# Reshaping a Minibinder Along the Edge of a Beta Sheet

We begin with a 63-residue minibinder that lay strand to strand against its target, a bacterial polymer-forming cytoskeletal protein.

The starting design: GIRIRFSLPDEGLEMDVELNHNRAGLRRFVRQLAEKVERAPEGELEVYDEDEGEYYSKIKRRN

The target: MVKNNESKMIEEKDVDTVLAEDIDFSGTMKFKNSLMIKGKFDGKIDAEGHLILGPNSEVKATIRAGIVTNYGKIIGNVEAIKKLELLKGAELNGDIKTPDLIIESGCIFNGNCTMTSPQSQPSYHSNKNESDMQGFNKGK

The binder's second strand paired with the target through backbone hydrogen bonds, from target Asp24 to Phe31. Along it, binder Leu13 rested on target Phe31, binder Met15 on target Met29, and binder Val17 and Leu19 on target Phe25. Binder Asn20 and His21 both hydrogen-bonded to target Asp24, while the binder's first helix brought Phe29 and Lys36 alongside.

Nothing here was measured: the structures and binding outcomes are all computed predictions.

## 1. Valine 17 to leucine

Assuming the binder acquired the change of valine 17 to leucine, the complex was predicted to be more stable. This strand residue kept its contacts with target Phe25 and Gly27, and traded target Ser26 for Met29. The longer hydrophobic side chain probably filled that nonpolar patch better. This variant became the parent sequence, the basis for further changes.

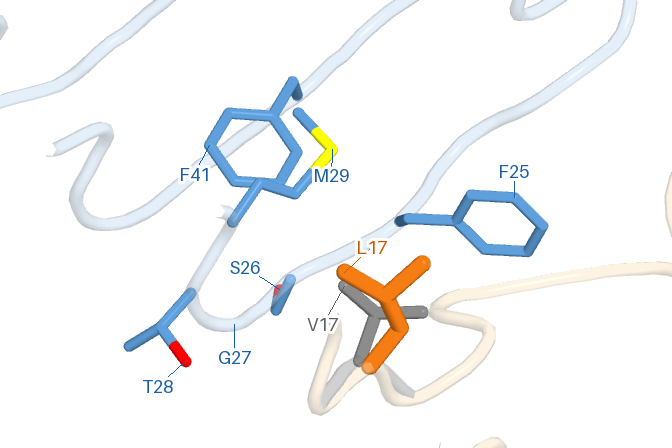
Binder valine 17 to leucine, with the old side chain gray, the new one orange, and target residues including Phe25, Gly27 and Met29 blue. Throughout, dashed lines are the polar contacts of just the one model drawn; the discussion ignores those that don't recur across predictions.

## 2. Histidine 21 to methionine

If tested, histidine 21 to methionine was expected to come out far behind the parent sequence. In this loop, methionine lay against target Ile23 and Asp24 but lacked histidine's hydrogen bond to the aspartate. Binder Asn20 also lost a hydrogen bond to target Asp24, and binder Ile4 left target Phe25. The cost may have come from this wider disturbance.

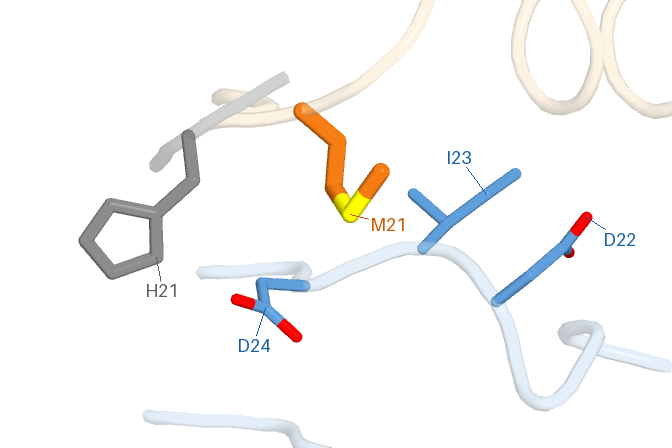
Binder histidine 21 to methionine, beside target Asp22, Ile23 and Asp24.

## 3. Glutamate 11 to aspartate

It seemed that glutamate 11 to aspartate left predicted affinity about where it was. On the strand, glutamate had sat near the like charge of target Asp16, whereas aspartate only grazed target Lys32. Binder His21 also lost hold of target Asp24, with no evident net cost. The parent sequence stayed.

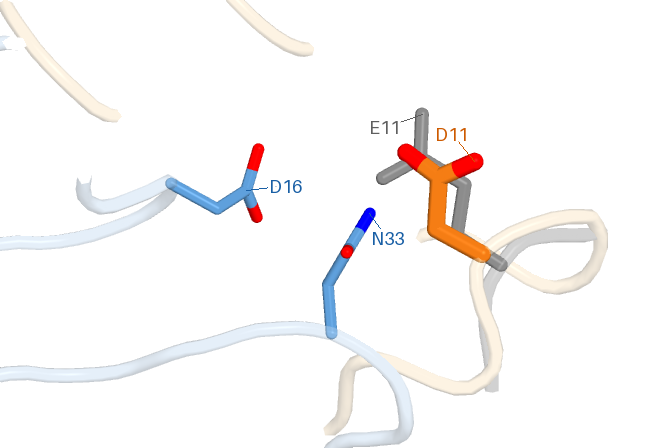
Binder glutamate 11 to aspartate, with target Asp16 and Asn33.

## 4. Histidine 21 to phenylalanine

When histidine 21 was changed to phenylalanine, modelled binding was greatly weakened. The new ring lacked histidine's hydrogen-bonding nitrogens and scarcely reached target Asp24. Binder Asn20 lost its hydrogen bonds to that aspartate, backbone pairing included, and binder Ile4 again left target Phe25. Despite new contacts elsewhere, a nonpolar replacement apparently unsettled this end of the interface in this parent sequence.

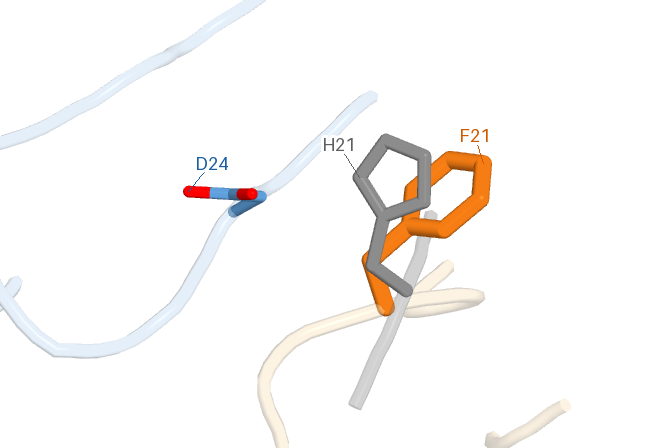
Binder histidine 21 to phenylalanine, beside target Asp24.

## 5. Glutamine 32 to methionine

Following the change of glutamine 32 to methionine, computed binding was essentially unaltered. From the helix, glutamine had leaned on target Thr17 and hydrogen-bonded to the backbone of target Val18, which methionine merely brushed. Hydrogen bonds from binder His21 and Gly25 disappeared too, suggesting that none of these was decisive. Glutamine stayed.

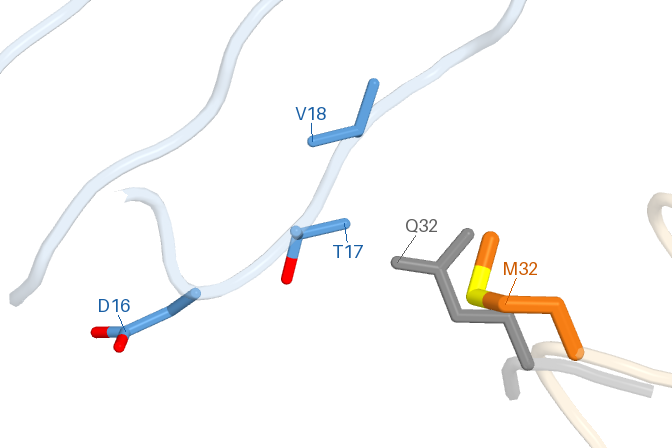
Binder glutamine 32 to methionine, near target Asp16, Thr17 and Val18.

## 6. Glutamate 18 to glutamine

With glutamate 18 changed to glutamine, the complex was predicted to be about as stable as before. Both residues paired with target Ser26 through the backbone, which may explain why the charge mattered little. Binder Leu17 slipped off target Gly27, and binder His21 off target Asp24. The change was not kept.

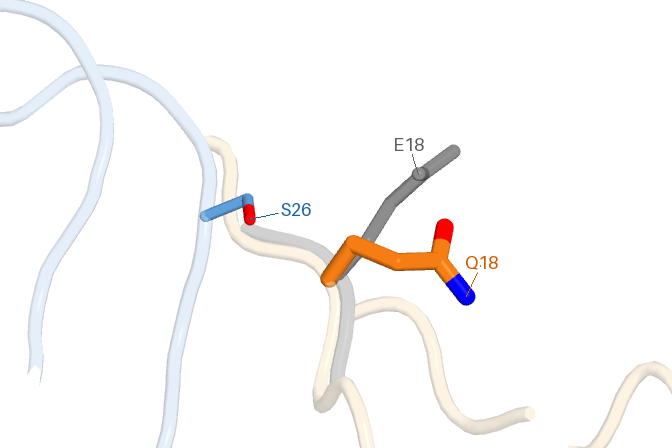
Binder glutamate 18 to glutamine, opposite target Ser26.

## 7. Glycine 12 to tryptophan

Put to the test, glycine 12 to tryptophan was expected to finish ahead of the parent sequence. There, glycine had only skimmed the target. Tryptophan spread across target Lys30, Phe31, Lys32 and Glu48, and formed a backbone hydrogen bond with that Lys32. Lysine and glutamate have nonpolar stems beneath their charged tips, and these plausibly made a good seat for the broad ring.

Nearby, binder Asp10 gained a backbone hydrogen bond to target Asn33. Binder Met15 reached target Phe25 as binder Ile4 left it, and binder Leu17 gave up target Gly27 and Met29. This variant, carrying Leu17 and Trp12, became the parent sequence.

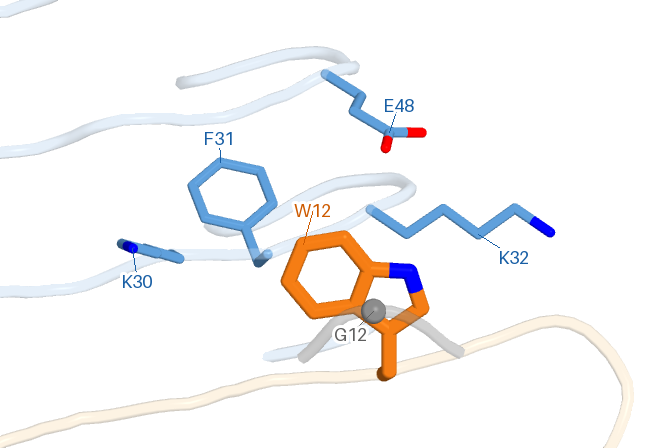
Binder glycine 12 to tryptophan, with target Lys30, Phe31, Lys32 and Glu48.

## 8. Leucine 17 to glutamine

Leucine 17 to glutamine appeared to leave predicted affinity far lower. Leucine had rested on target Phe25, but this variant could not be placed reliably on the target, so its contacts were unknown. A polar amide was presumably a poor match for that hydrophobic surface.

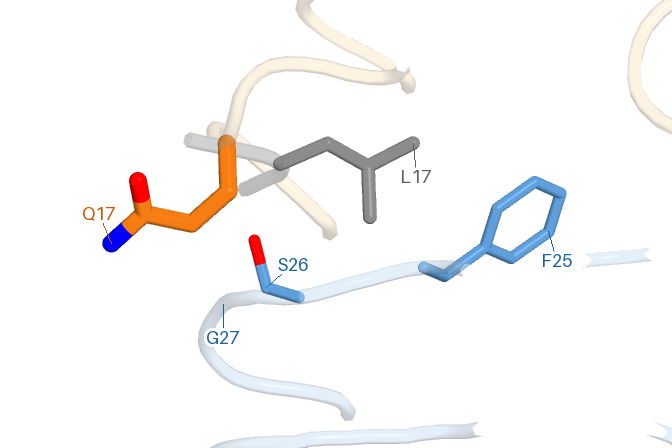
Binder leucine 17 to glutamine, with target Phe25, Ser26 and Gly27.

## 9. Glutamate 11 to aspartate, alongside Trp12

When glutamate 11 to aspartate was introduced into the newer parent sequence, modelled binding hardly moved. The shorter side chain exchanged a hydrogen bond with target Thr17 for one with target Asn33, while staying near the negative charge of target Asp16. It looked like an even trade, and glutamate remained.

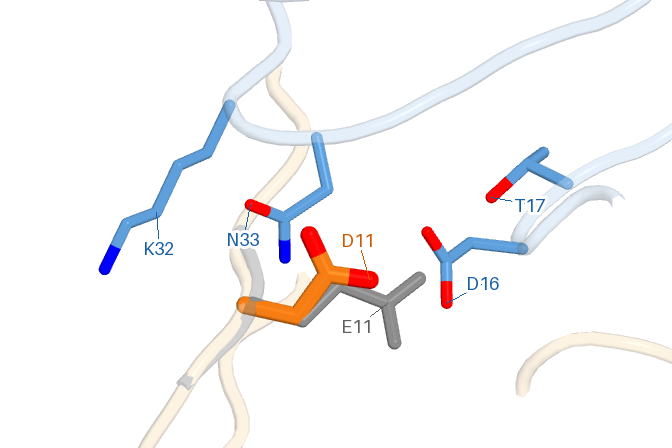
Binder glutamate 11 to aspartate, among target Asp16, Thr17, Lys32 and Asn33.

## 10. Asparagine 22 to lysine

After the change of asparagine 22 to lysine, predicted binding was much the same. Asparagine had hydrogen-bonded to the backbone of target Asp22, while lysine found no lasting partner. That loop bond apparently contributed little, and the parent sequence stood.

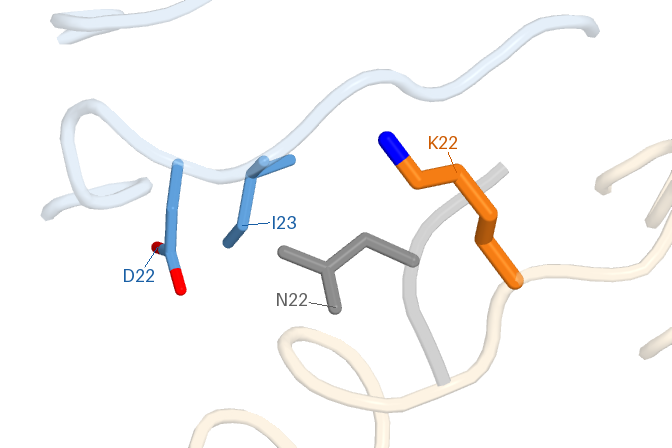
Binder asparagine 22 to lysine, near target Asp22 and Ile23.

## 11. Leucine 26 to tyrosine

Assuming a change of leucine 26 to tyrosine, the complex was expected to be about equally stable. Either side chain reached from the helix to target Phe25. Binder Leu19 gained contact with that ring, while binder Gln32 lost its hydrogen bond to target Val18. The extra bulk offered no clear advantage and was not kept.

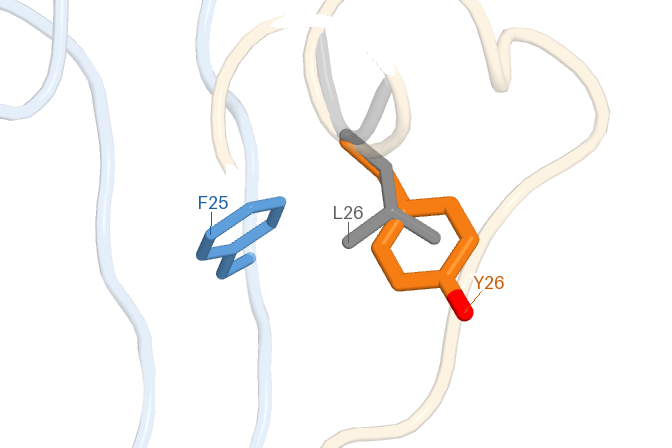
Binder leucine 26 to tyrosine, beside target Phe25.

## 12. Glutamate 18 to aspartate

If tested, glutamate 18 to aspartate was predicted to come out level with the parent sequence. Aspartate preserved the backbone pairing with target Ser26 and added a side-chain hydrogen bond to it. Such a bond competes with water, which may be why it brought no clear gain. Glutamate stayed.

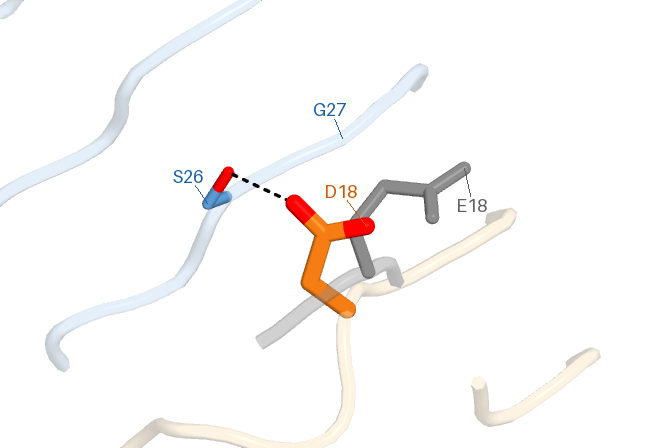
Binder glutamate 18 to aspartate, opposite target Ser26 and Gly27.

## 13. Leucine 19 to histidine

Leucine 19 to histidine seemed to leave computed affinity roughly where it was. By now this strand leucine had no persistent target contact. With histidine, the backbone hydrogen-bonded to target Ser26, and binder Asn20 met target Phe25. The contacts did not explain the lack of benefit, and leucine remained.

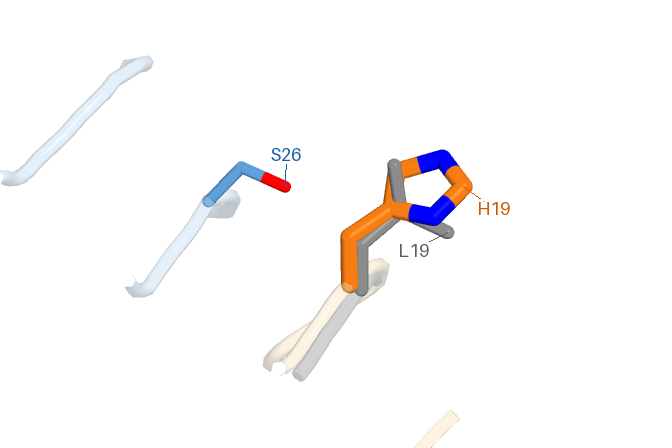
Binder leucine 19 to histidine, beside target Ser26.

## 14. Aspartate 10 to glycine

When aspartate 10 was changed to glycine, predicted binding was essentially unchanged. This loop residue bonded to target Asn33 through its backbone, which glycine did as well. The side chain looked dispensable, though the parent sequence retained it.

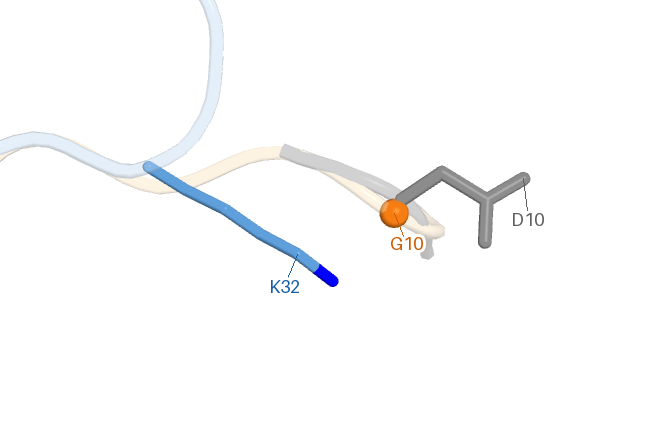
Binder aspartate 10 to glycine, near target Lys32.

## 15. Leucine 13 to valine

Following the change of leucine 13 to valine, modelled binding held steady. Valine still reached target Phe31 from the strand, while binder Met15 shifted from target Phe25 to target Leu19. A smaller hydrophobic side chain apparently sufficed, but it was not carried forward.

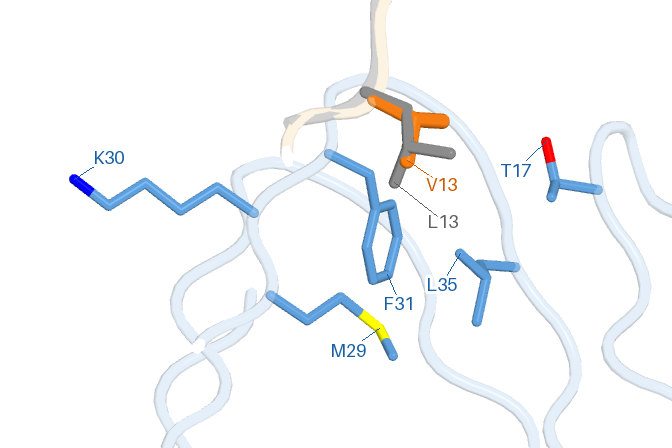
Binder leucine 13 to valine, with target residues including Met29, Phe31 and Leu35.

## 16. Tryptophan 12 to glutamine

With tryptophan 12 changed to glutamine, the complex was predicted to be less stable. Glutamine kept the backbone hydrogen bond and packing with target Lys32, but lost target Lys30, Phe31 and Glu48. That pointed to the ring's broad coverage as a source of tryptophan's advantage, and tryptophan stayed.

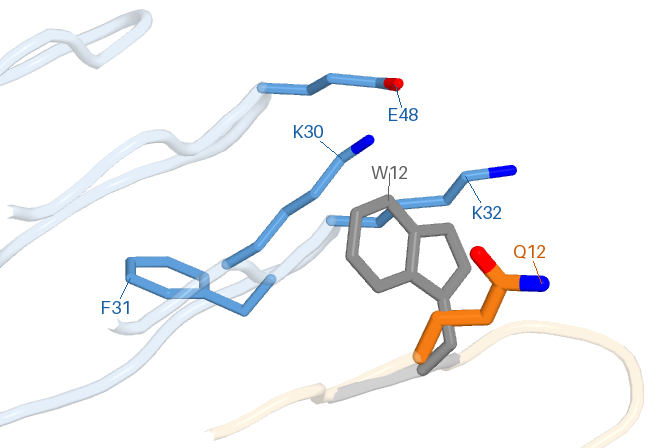
Binder tryptophan 12 to glutamine, with target Lys30, Phe31, Lys32 and Glu48.

## 17. Leucine 26 to glycine

In a test, leucine 26 to glycine was expected to finish about even with the parent sequence. Leucine's packing against target Phe25 gave way to glancing contact with target Ile23 and Phe25. Binder Met15 gained target Leu19, and binder Gln32 lost its bond to target Val18. This helix side chain seemed to contribute little, though leucine was retained.

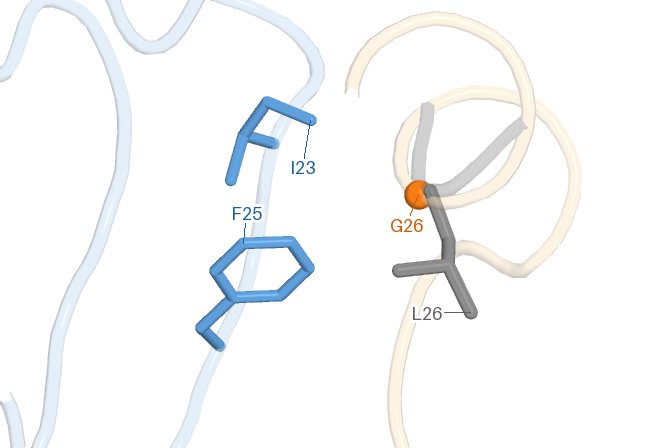
Binder leucine 26 to glycine, near target Ile23 and Phe25.

## 18. Histidine 21 to methionine, alongside Trp12

It appeared that histidine 21 to methionine now left predicted affinity about where it was. In this parent sequence, histidine hardly reached target Asp24, so it had no hydrogen bond to lose. Methionine settled against target Ile23, Asp24 and Phe25, while other contacts came and went. Perhaps binder Trp12 had made the interface less dependent on this end. The change was not kept.

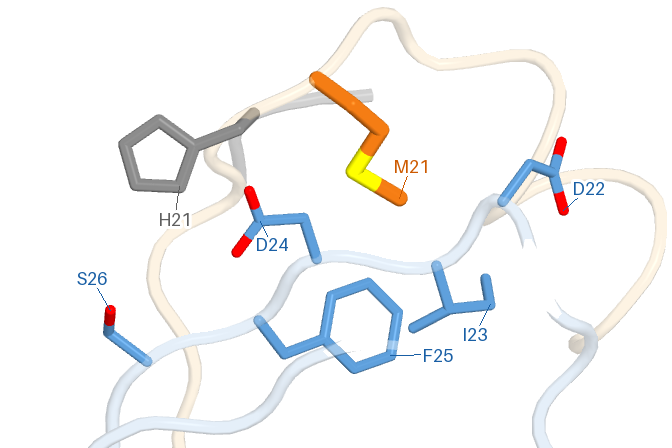
Binder histidine 21 to methionine, along target Asp22 through Ser26.

## The final design and what the target wanted

The best design carried valine 17 to leucine and glycine 12 to tryptophan. It was predicted to bind far better than the start, with a confidently modelled interface.

Its sequence: GIRIRFSLPDEWLEMDLELNHNRAGLRRFVRQLAEKVERAPEGELEVYDEDEGEYYSKIKRRN

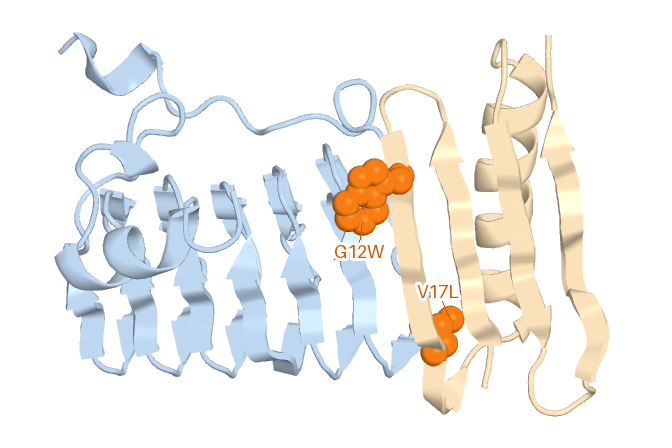
The final complex, with the target pale blue, the binder pale orange, and binder Trp12 and Leu17 as orange spheres.

So what did this target want? The predictions favored a strand paired through its backbone with target Ser26, Thr28, Lys30 and Lys32. On that strand, they favored a broad aromatic ring at binder position 12 and a hydrophobic leucine at position 17, against target Phe25. Binder position 13 accepted leucine or valine against target Phe31. Binder Met15 and Phe29 added nonpolar packing, and binder Arg28 formed a salt bridge with target Asp22, although none of these was varied.

Binder positions 10, 11, 18, 19, 22, 26 and 32 tolerated the changes tried, and an extra hydrogen bond did not reliably help. The predictions argued against polar glutamine at binder position 12 and especially at 17, and against nonpolar replacements for binder His21 before Trp12 was present. Above all, they favored keeping the strand paired and covering the nonpolar surface beside it.